# Nanobody substitutions against a Flavobacteriales DUF393 protein

The binder covers a patch of a DUF393 domain-containing protein from Flavobacteriales where helices meet strands, presenting a mix of aromatic and charged side chains. The binder is a nanobody with three variable loops, CDR1 to CDR3, and is numbered sequentially.

Target sequence: MGSIQKEWLVYFSDARTVRYAKWIWWWKPKPGFRHCGALHYDTNVEKWLHVEFNHAGIETTILSPIAAENLFDKLYDFEILICPKKDDWHLMRIKELSCVSFIMRLIGFYRWWIITPYQLYCALLKAGYSSFWQKRETNAKKNS

Starting binder: EVQLVESGGGLVQAGGSLRLSCVASGITSGLLIMAWYRQPPGNERDWVATILGSRTRYADSVKGRFTVSRDNAKNTLYLQMNSLEPEDTATYYCWDWARNIWGQGTLVTVSS

Predicted structure:
Amino acid sequence: MGSIQKEWLVYFSDARTVRYAKWIWWWKPKPGFRHCGALHYDTNVEKWLHVEFNHAGIETTILSPIAAENLFDKLYDFEILICPKKDDWHLMRIKELSCVSFIMRLIGFYRWWIITPYQLYCALLKAGYSSFWQKRETNAKKNS
Amino acid sequence: EVQLVESGGGLVQAGGSLRLSCVASGITSGLLIMAWYRQPPGNERDWVATILGSRTRYADSVKGRFTVSRDNAKNTLYLQMNSLEPEDTATYYCWDWARNIWGQGTLVTVSS
Repeated sequence: MGSIQKEWLVYFSDARTVRYAKWIWWWKPKPGFRHCGALHYDTNVEKWLHVEFNHAGIETTILSPIAAENLFDKLYDFEILICPKKDDWHLMRIKELSCVSFIMRLIGFYRWWIITPYQLYCALLKAGYSSFWQKRETNAKKNS
Repeated sequence: EVQLVESGGGLVQAGGSLRLSCVASGITSGLLIMAWYRQPPGNERDWVATILGSRTRYADSVKGRFTVSRDNAKNTLYLQMNSLEPEDTATYYCWDWARNIWGQGTLVTVSS
């Protein structure tokens, strides 16, 4: 019923060690793109939902206001994309997924060649997804 | 239902100061990710500043002159604008990033 927000905020970070695909580590993830996760604001309960894939599987956390603020404070220097949910894809089996493949299933965006968080970030930008730090993203491209 | 109302705009001389307010109503939580945007006459809407908790980000054109702050007790977002220049003339909007809700805007005119 409450379809006020149908968007995921997909973040990219240098979060703590995630044991996914260390056998491709010669394809080292770009700094700031070593992990990805998703956030959703539920307007009905006025709380942030944090969803990420780790070695224990899919972890879903309803964040207190303080915990959400702290998380966004940590994400201050990282990229966040606004990703509308698409209904084009079926759920994948989770136990053999990475954070990247989990996010692709979550938002309904799939490319067979995307393996790393940076590849996902670039593909989403090419597909026209908007930066959460909208003005910064535009100015950063022009200035970098 | 959440609503955002900006106020505090007006006519000011170059070099002057104004403080804009954005009052958020219908909020039961204290956490908001808020931003200020401005739309100069005949131009696109430009990002001005973002506040997240205690952290702030500013567009290069306003760094050092503008300060964003928040009063959670009043659910009010502020934009303190100092050393105003004619280029700052625009309609200023607050935006709730989480809820994708805009205010109605408040006009700031800076005369030379």

All structures and the effects of every substitution are computed rather than measured. Each trial alters the incumbent, the best design so far, which is replaced only by an improvement.

Trial 1. R55→A removes a CDR2 arginine that forms a salt bridge with target D73 and lies against target Y76. The variant is predicted to bind on par with the incumbent. Alanine still touches Y76, and in a shifted pose binder S54 hydrogen-bonds to D73, perhaps compensating for the lost bridge.

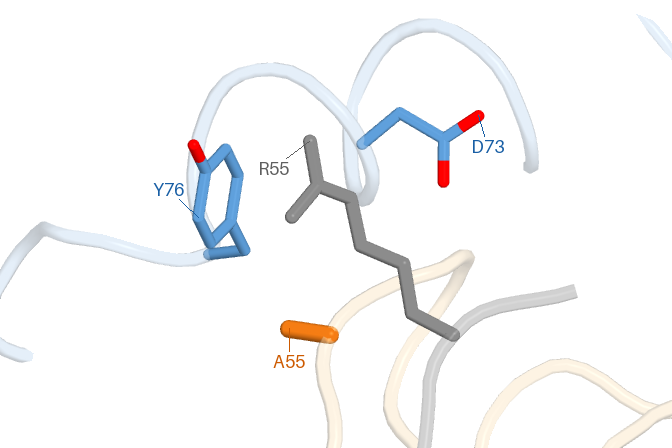
R55→A beside target D73 and Y76, with the old side chain gray, the new one orange and target residues blue. Throughout, dashed lines are the polar contacts of just the one model drawn; a bond that most other predictions lack is treated as absent in the text.

Trial 2. R57→A shortens another CDR2 arginine, which contacts target Y76 and W133 and hydrogen-bonds to the Y76 backbone. The complex is predicted to form about as readily. Alanine only grazes target R136, but the binder repositions, and new framework contacts with target A140 and E137 may offset the loss.

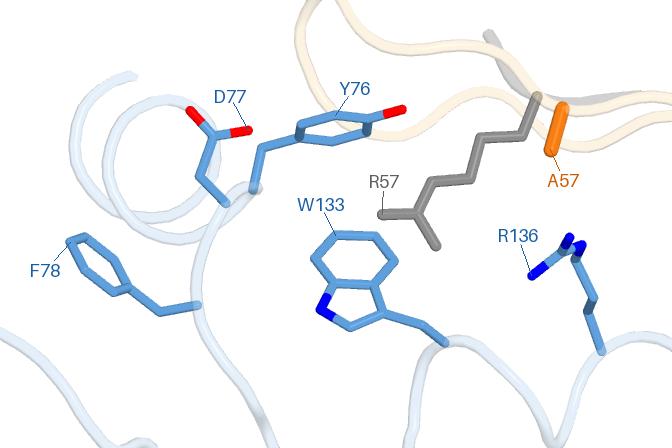
R57→A with target Y76, W133 and R136.

Trial 3. W97→F changes a CDR3 tryptophan resting on target F132. The modelled interface is likely better than the incumbent's, so F97 is carried forward. In an adjusted pose it reaches target L9 and W48 as well as F132, suggesting that the smaller ring fits better among these hydrophobic residues.

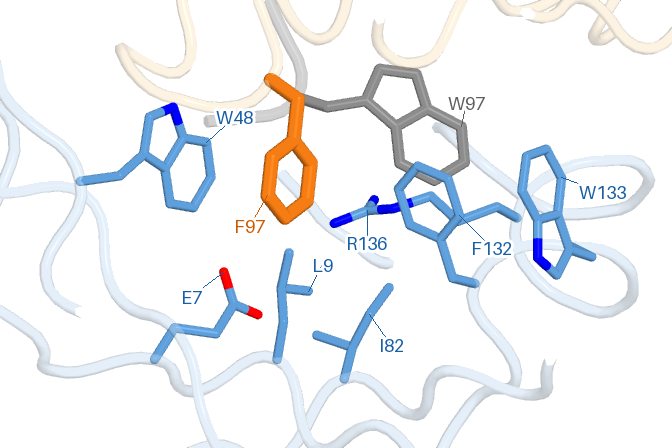
W97→F with target L9, W48 and F132.

Trial 4. L32→Y + G53→R + R55→V alters a CDR1 leucine touching target W48, A68, E69 and F72, a glycine skimming the helix that carries E69, and the arginine against target D73 and Y76. Predicted affinity moves downward. Binder R53 gains a salt bridge to E69, but Y32 retains only E69 and V55 only Y76. Lost hydrophobic packing may outweigh the new charge pair, though no substitution is isolated.

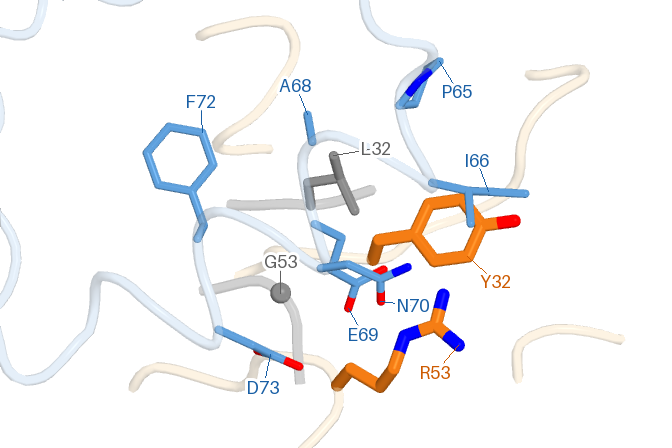
L32→Y and G53→R with target A68, E69, F72 and D73.

Trial 5. I33→V trims one carbon from a CDR1 residue touching target W48, F72 and F132. The variant is predicted to bind more strongly, and it becomes the incumbent. Valine keeps the same partners, so its contacts do not explain the gain; it may simply sit more comfortably in a tight space.

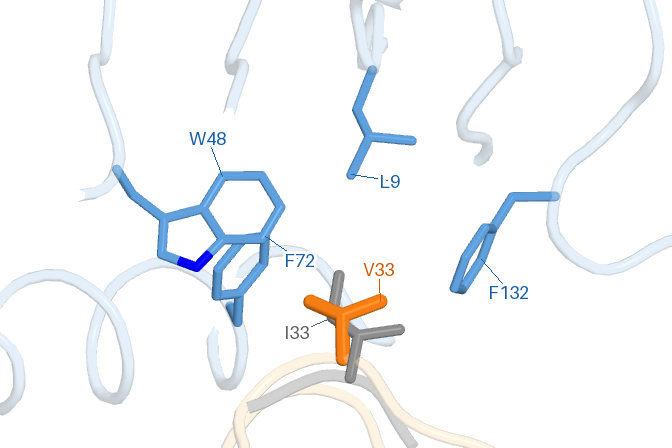
I33→V with target W48, F72 and F132.

Trial 6. R99→Y replaces a CDR3 arginine that hydrogen-bonds to target Y41 and pairs with target E46. The complex is expected to form about as readily, so arginine stays. Tyrosine lies against target Y41 and T43 while binder T28 gains hydrogen bonds to Y41, apparently an even exchange.

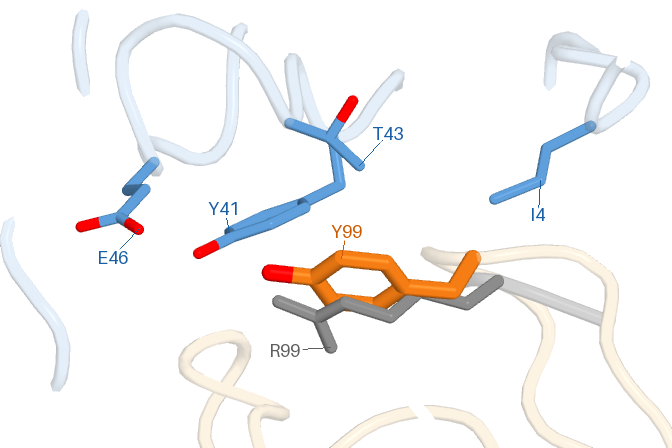
R99→Y with target Y41, T43 and E46.

Trial 7. F97→Y + A98→V + N100→D reworks CDR3, where F97 touches target L9, W48, I82 and F132, A98 touches target Y41 and W48, and N100 brushes the target's C-terminus. The modelled interface is likely better than the incumbent's, and all three are kept. Binder Y97 hydrogen-bonds to target E7, the backbone of binder residues 97 to 99 bonds to target Q5 and S3, and D100 makes little contact. Securing the target's N-terminal segment plausibly helps, but credit belongs to the set.

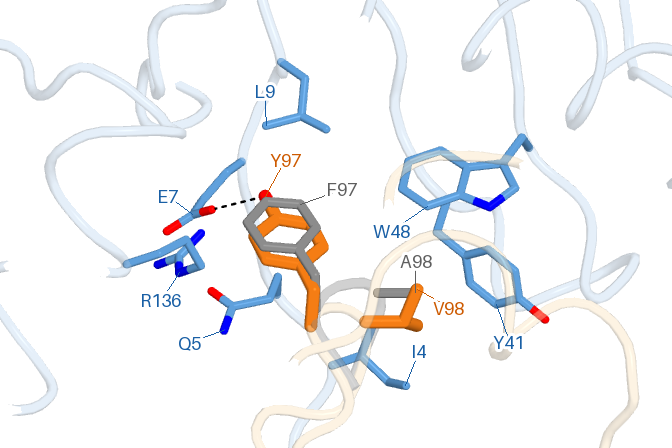
F97→Y and A98→V with target Q5, E7, Y41 and W48.

Trial 8. L52→M + G53→L + R55→Y alters CDR2. Binder L52 sits among target F72, L75, F132 and W133, G53 makes scant contact, and R55 now forms a salt bridge with target D77. The variant is expected to bind far more weakly than the incumbent. No reliable arrangement of the complex emerges, so contacts cannot identify the cause.

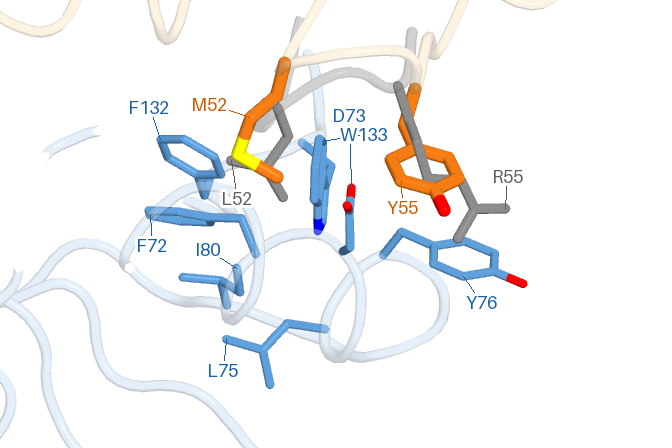
L52→M and R55→Y with target F72, Y76 and W133.

Trial 9. L52→Q puts an amide where leucine meets target F72, L75, F132 and W133. The complex is predicted to form far less readily. Glutamine hydrogen-bonds to the F72 backbone but loses L75 and F132. That bond probably cannot repay the cost of taking a polar group out of water into hydrophobic surroundings.

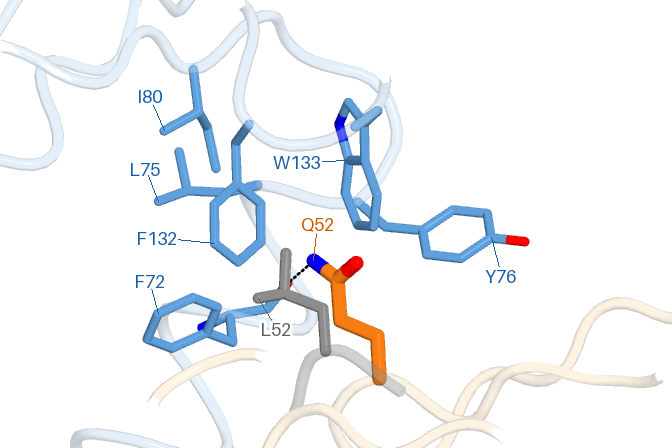
L52→Q with target F72, L75, F132 and W133.

Trial 10. V33→L + R57→A + Y97→F changes the valine against target W48, F72 and F132, the arginine on target Y76 and W133, and the tyrosine bonded to target E7 and Q5. The modelled interface is likely far worse than the incumbent's. The binder shifts: L33 retains only F132, A57 scarcely reaches Y76, and F97 loses its hydrogen bonds. Each loop gives up contacts, so the blame cannot be divided.

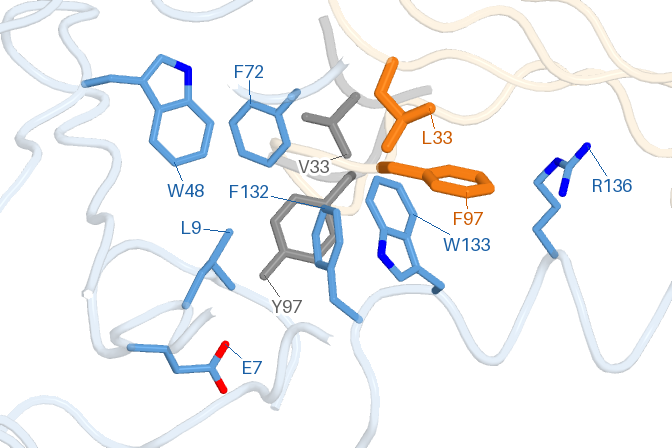
Y97→F and V33→L with target E7, W48, F72 and F132.

Trial 11. L52→F enlarges the leucine lodged among target F72, L75, F132 and W133. Predicted affinity moves downward. The ring adds target Y76 and I80, yet binder V33 loses target W48 and binder T50 loses F132 and W133. The extra bulk seems to gain contacts at its neighbours' expense.

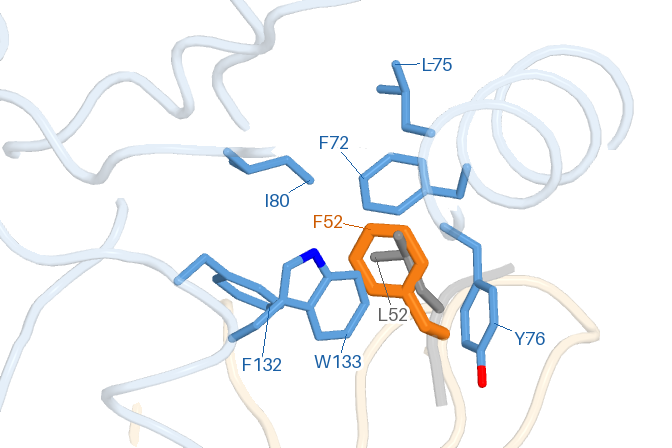
L52→F with target F72, Y76, I80 and W133.

Trial 12. R55→H replaces the arginine that contacts target D73 and Y76 and pairs with target D77. The variant is predicted to bind far more weakly. Histidine keeps D73 and Y76 but, being shorter and mostly neutral, makes no bridge to D77. Alanine is tolerated in trial 1, where that bridge is absent from the outset, so the arginine's value probably depends on the surrounding design.

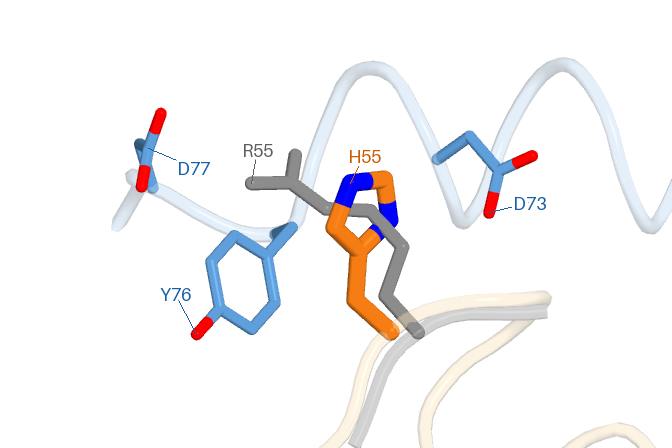
R55→H with target D73, Y76 and D77.

Trial 13. Y97→D swaps in an acid for the ring that touches target L9, W48 and F132 and bonds to target E7. The complex is expected to form less readily. Aspartate pairs with target R136 instead, and CDR3 loses its backbone bonds to target Q5 and S3. The ring likely both fills hydrophobic space and positions the loop.

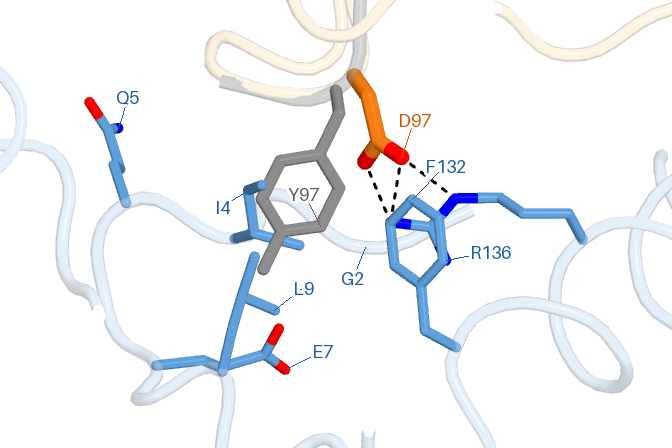
Y97→D with target Q5, E7, F132 and R136.

Trial 14. L52→I + R55→F + R99→E changes the leucine in the target's aromatic cluster and the arginines paired with target D77 and E46. The modelled interface is likely far worse than the incumbent's. Binder I52 misses target L75, F55 cannot form a salt bridge, and E99 finds no lasting partner. Reduced charge complementarity is a plausible contributor, though the effects are entangled.

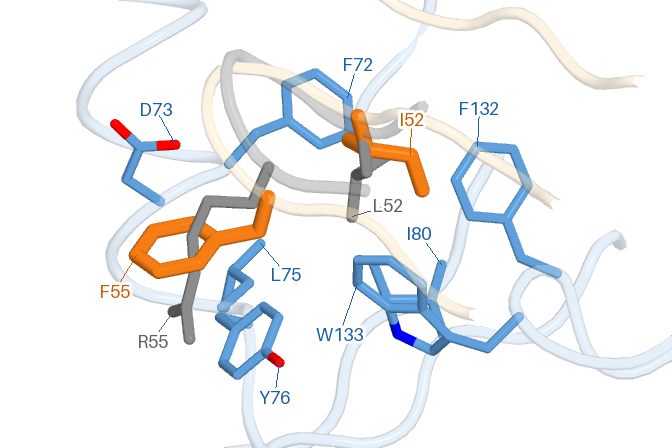
L52→I and R55→F with target F72, D73, L75 and Y76.

Trial 15. V33→F places a ring where valine meets target W48, F72 and F132. Predicted affinity moves sharply downward. Phenylalanine loses F132, the pose changes, and binder Y37 and W47 lose contacts around target R136. Together with trial 5, this suggests room for only a small side chain.

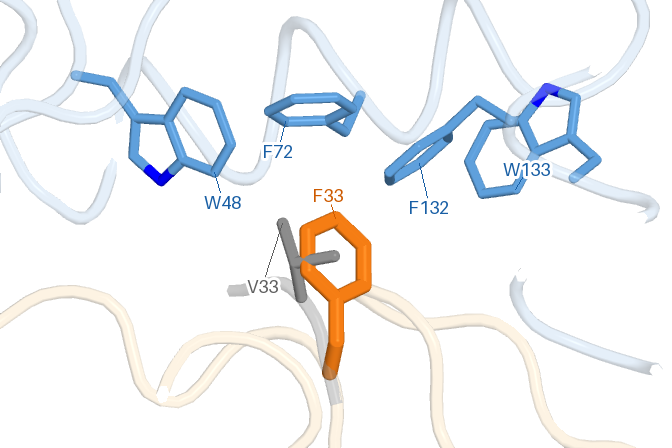
V33→F with target W48, F72 and F132.

Trial 16. R57→A, now made in the present incumbent, again removes the arginine lying on target Y76 and W133. The variant is expected to bind far more weakly. Alanine merely brushes target R136, and as the binder moves, its V33 leaves target W48, F72 and F132. Given the neutral result in trial 2, R57 seems to brace this particular pose.

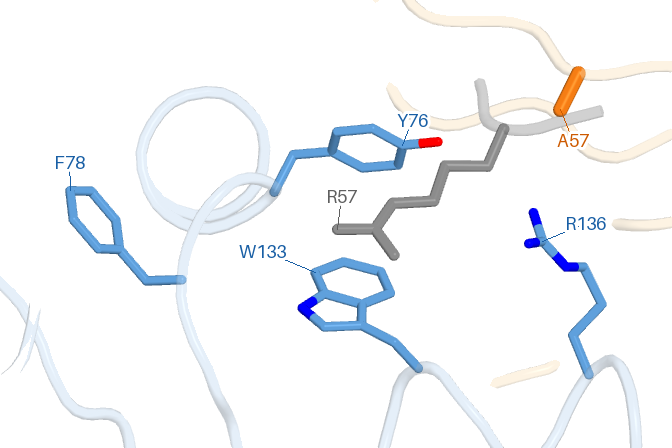
R57→A with target Y76, F78, W133 and R136.

Trial 17. L52→K + S54→N + R55→L alters the leucine among the target's aromatics, the serine hydrogen-bonded to target D73, and the arginine paired with target D77. The complex is predicted to form far less readily. Its geometry is too uncertain to read contacts from. A charge at hydrophobic position 52 is a reasonable suspect, but is not tested alone.

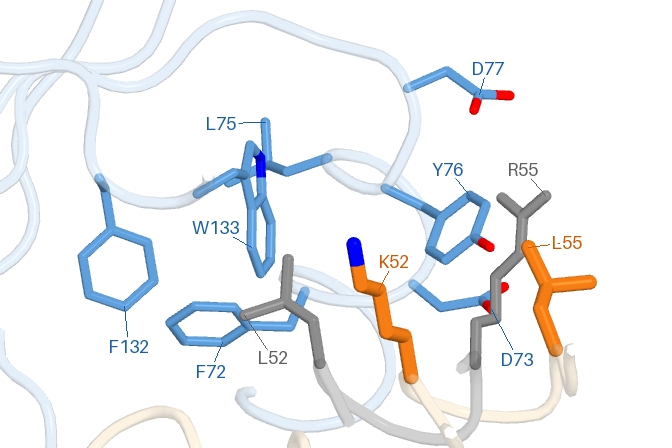
L52→K and R55→L with target F72, D73, D77 and W133.

Trial 18. L32→Y + G53→F + W95→E changes the leucine on target A68, E69 and F72, the glycine near that helix, and a CDR3 tryptophan against target R136. The modelled interface is likely far worse than the incumbent's. Binder F53 takes over the leucine's partners, Y32 moves to target Y41 and W48, and E95 pairs with R136. Binder V33 loses F72, so crowding by the new rings may contribute.

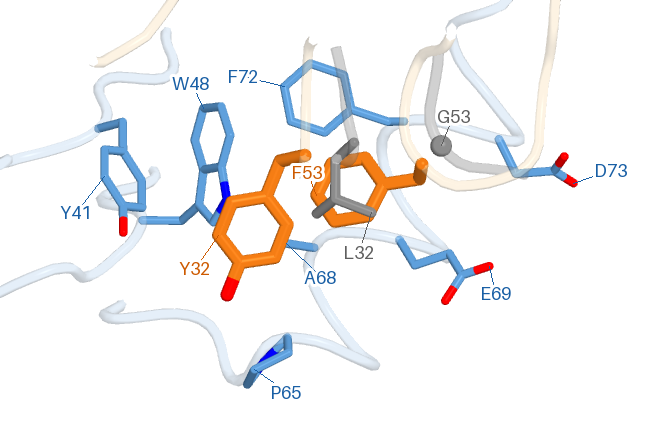
L32→Y and G53→F with target Y41, W48, A68 and F72.

The best design is the incumbent from trial 7. It carries I33→V + W97→Y + A98→V + N100→D relative to the start and is predicted to bind far better, with a confidently modelled interface.

Final binder: EVQLVESGGGLVQAGGSLRLSCVASGITSGLLVMAWYRQPPGNERDWVATILGSRTRYADSVKGRFTVSRDNAKNTLYLQMNSLEPEDTATYYCWDYVRDIWGQGTLVTVSS

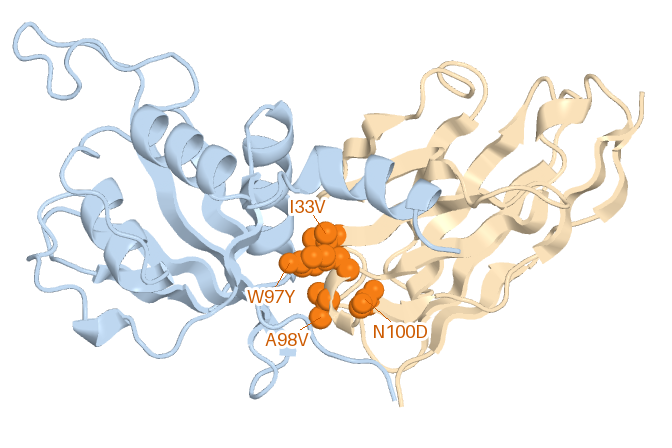
The final complex, with the target pale blue, the binder pale orange and side chains that differ from the start as orange spheres.

The predictions favor closely fitted hydrophobic side chains against target W48, F72, F132 and W133: a small valine at binder position 33, leucine at 52, and a single aromatic ring at 97. The favored CDR3 combines Y97, V98 and D100, with the tyrosine reaching target E7 and the loop's backbone bonding to the target's N-terminal segment.

Around that core, they favor keeping binder R55 near target D73 and D77, and binder R57 against target Y76 and W133, although both look dispensable in the starting design. Binder L32 and G53 seem worth retaining, on the evidence of combined substitutions only. The predictions disfavor extra bulk at 33 or 52, a polar residue at 52, and an acid at 97. In these models, a new salt bridge or hydrogen bond does not rescue a design that gives up its hydrophobic packing.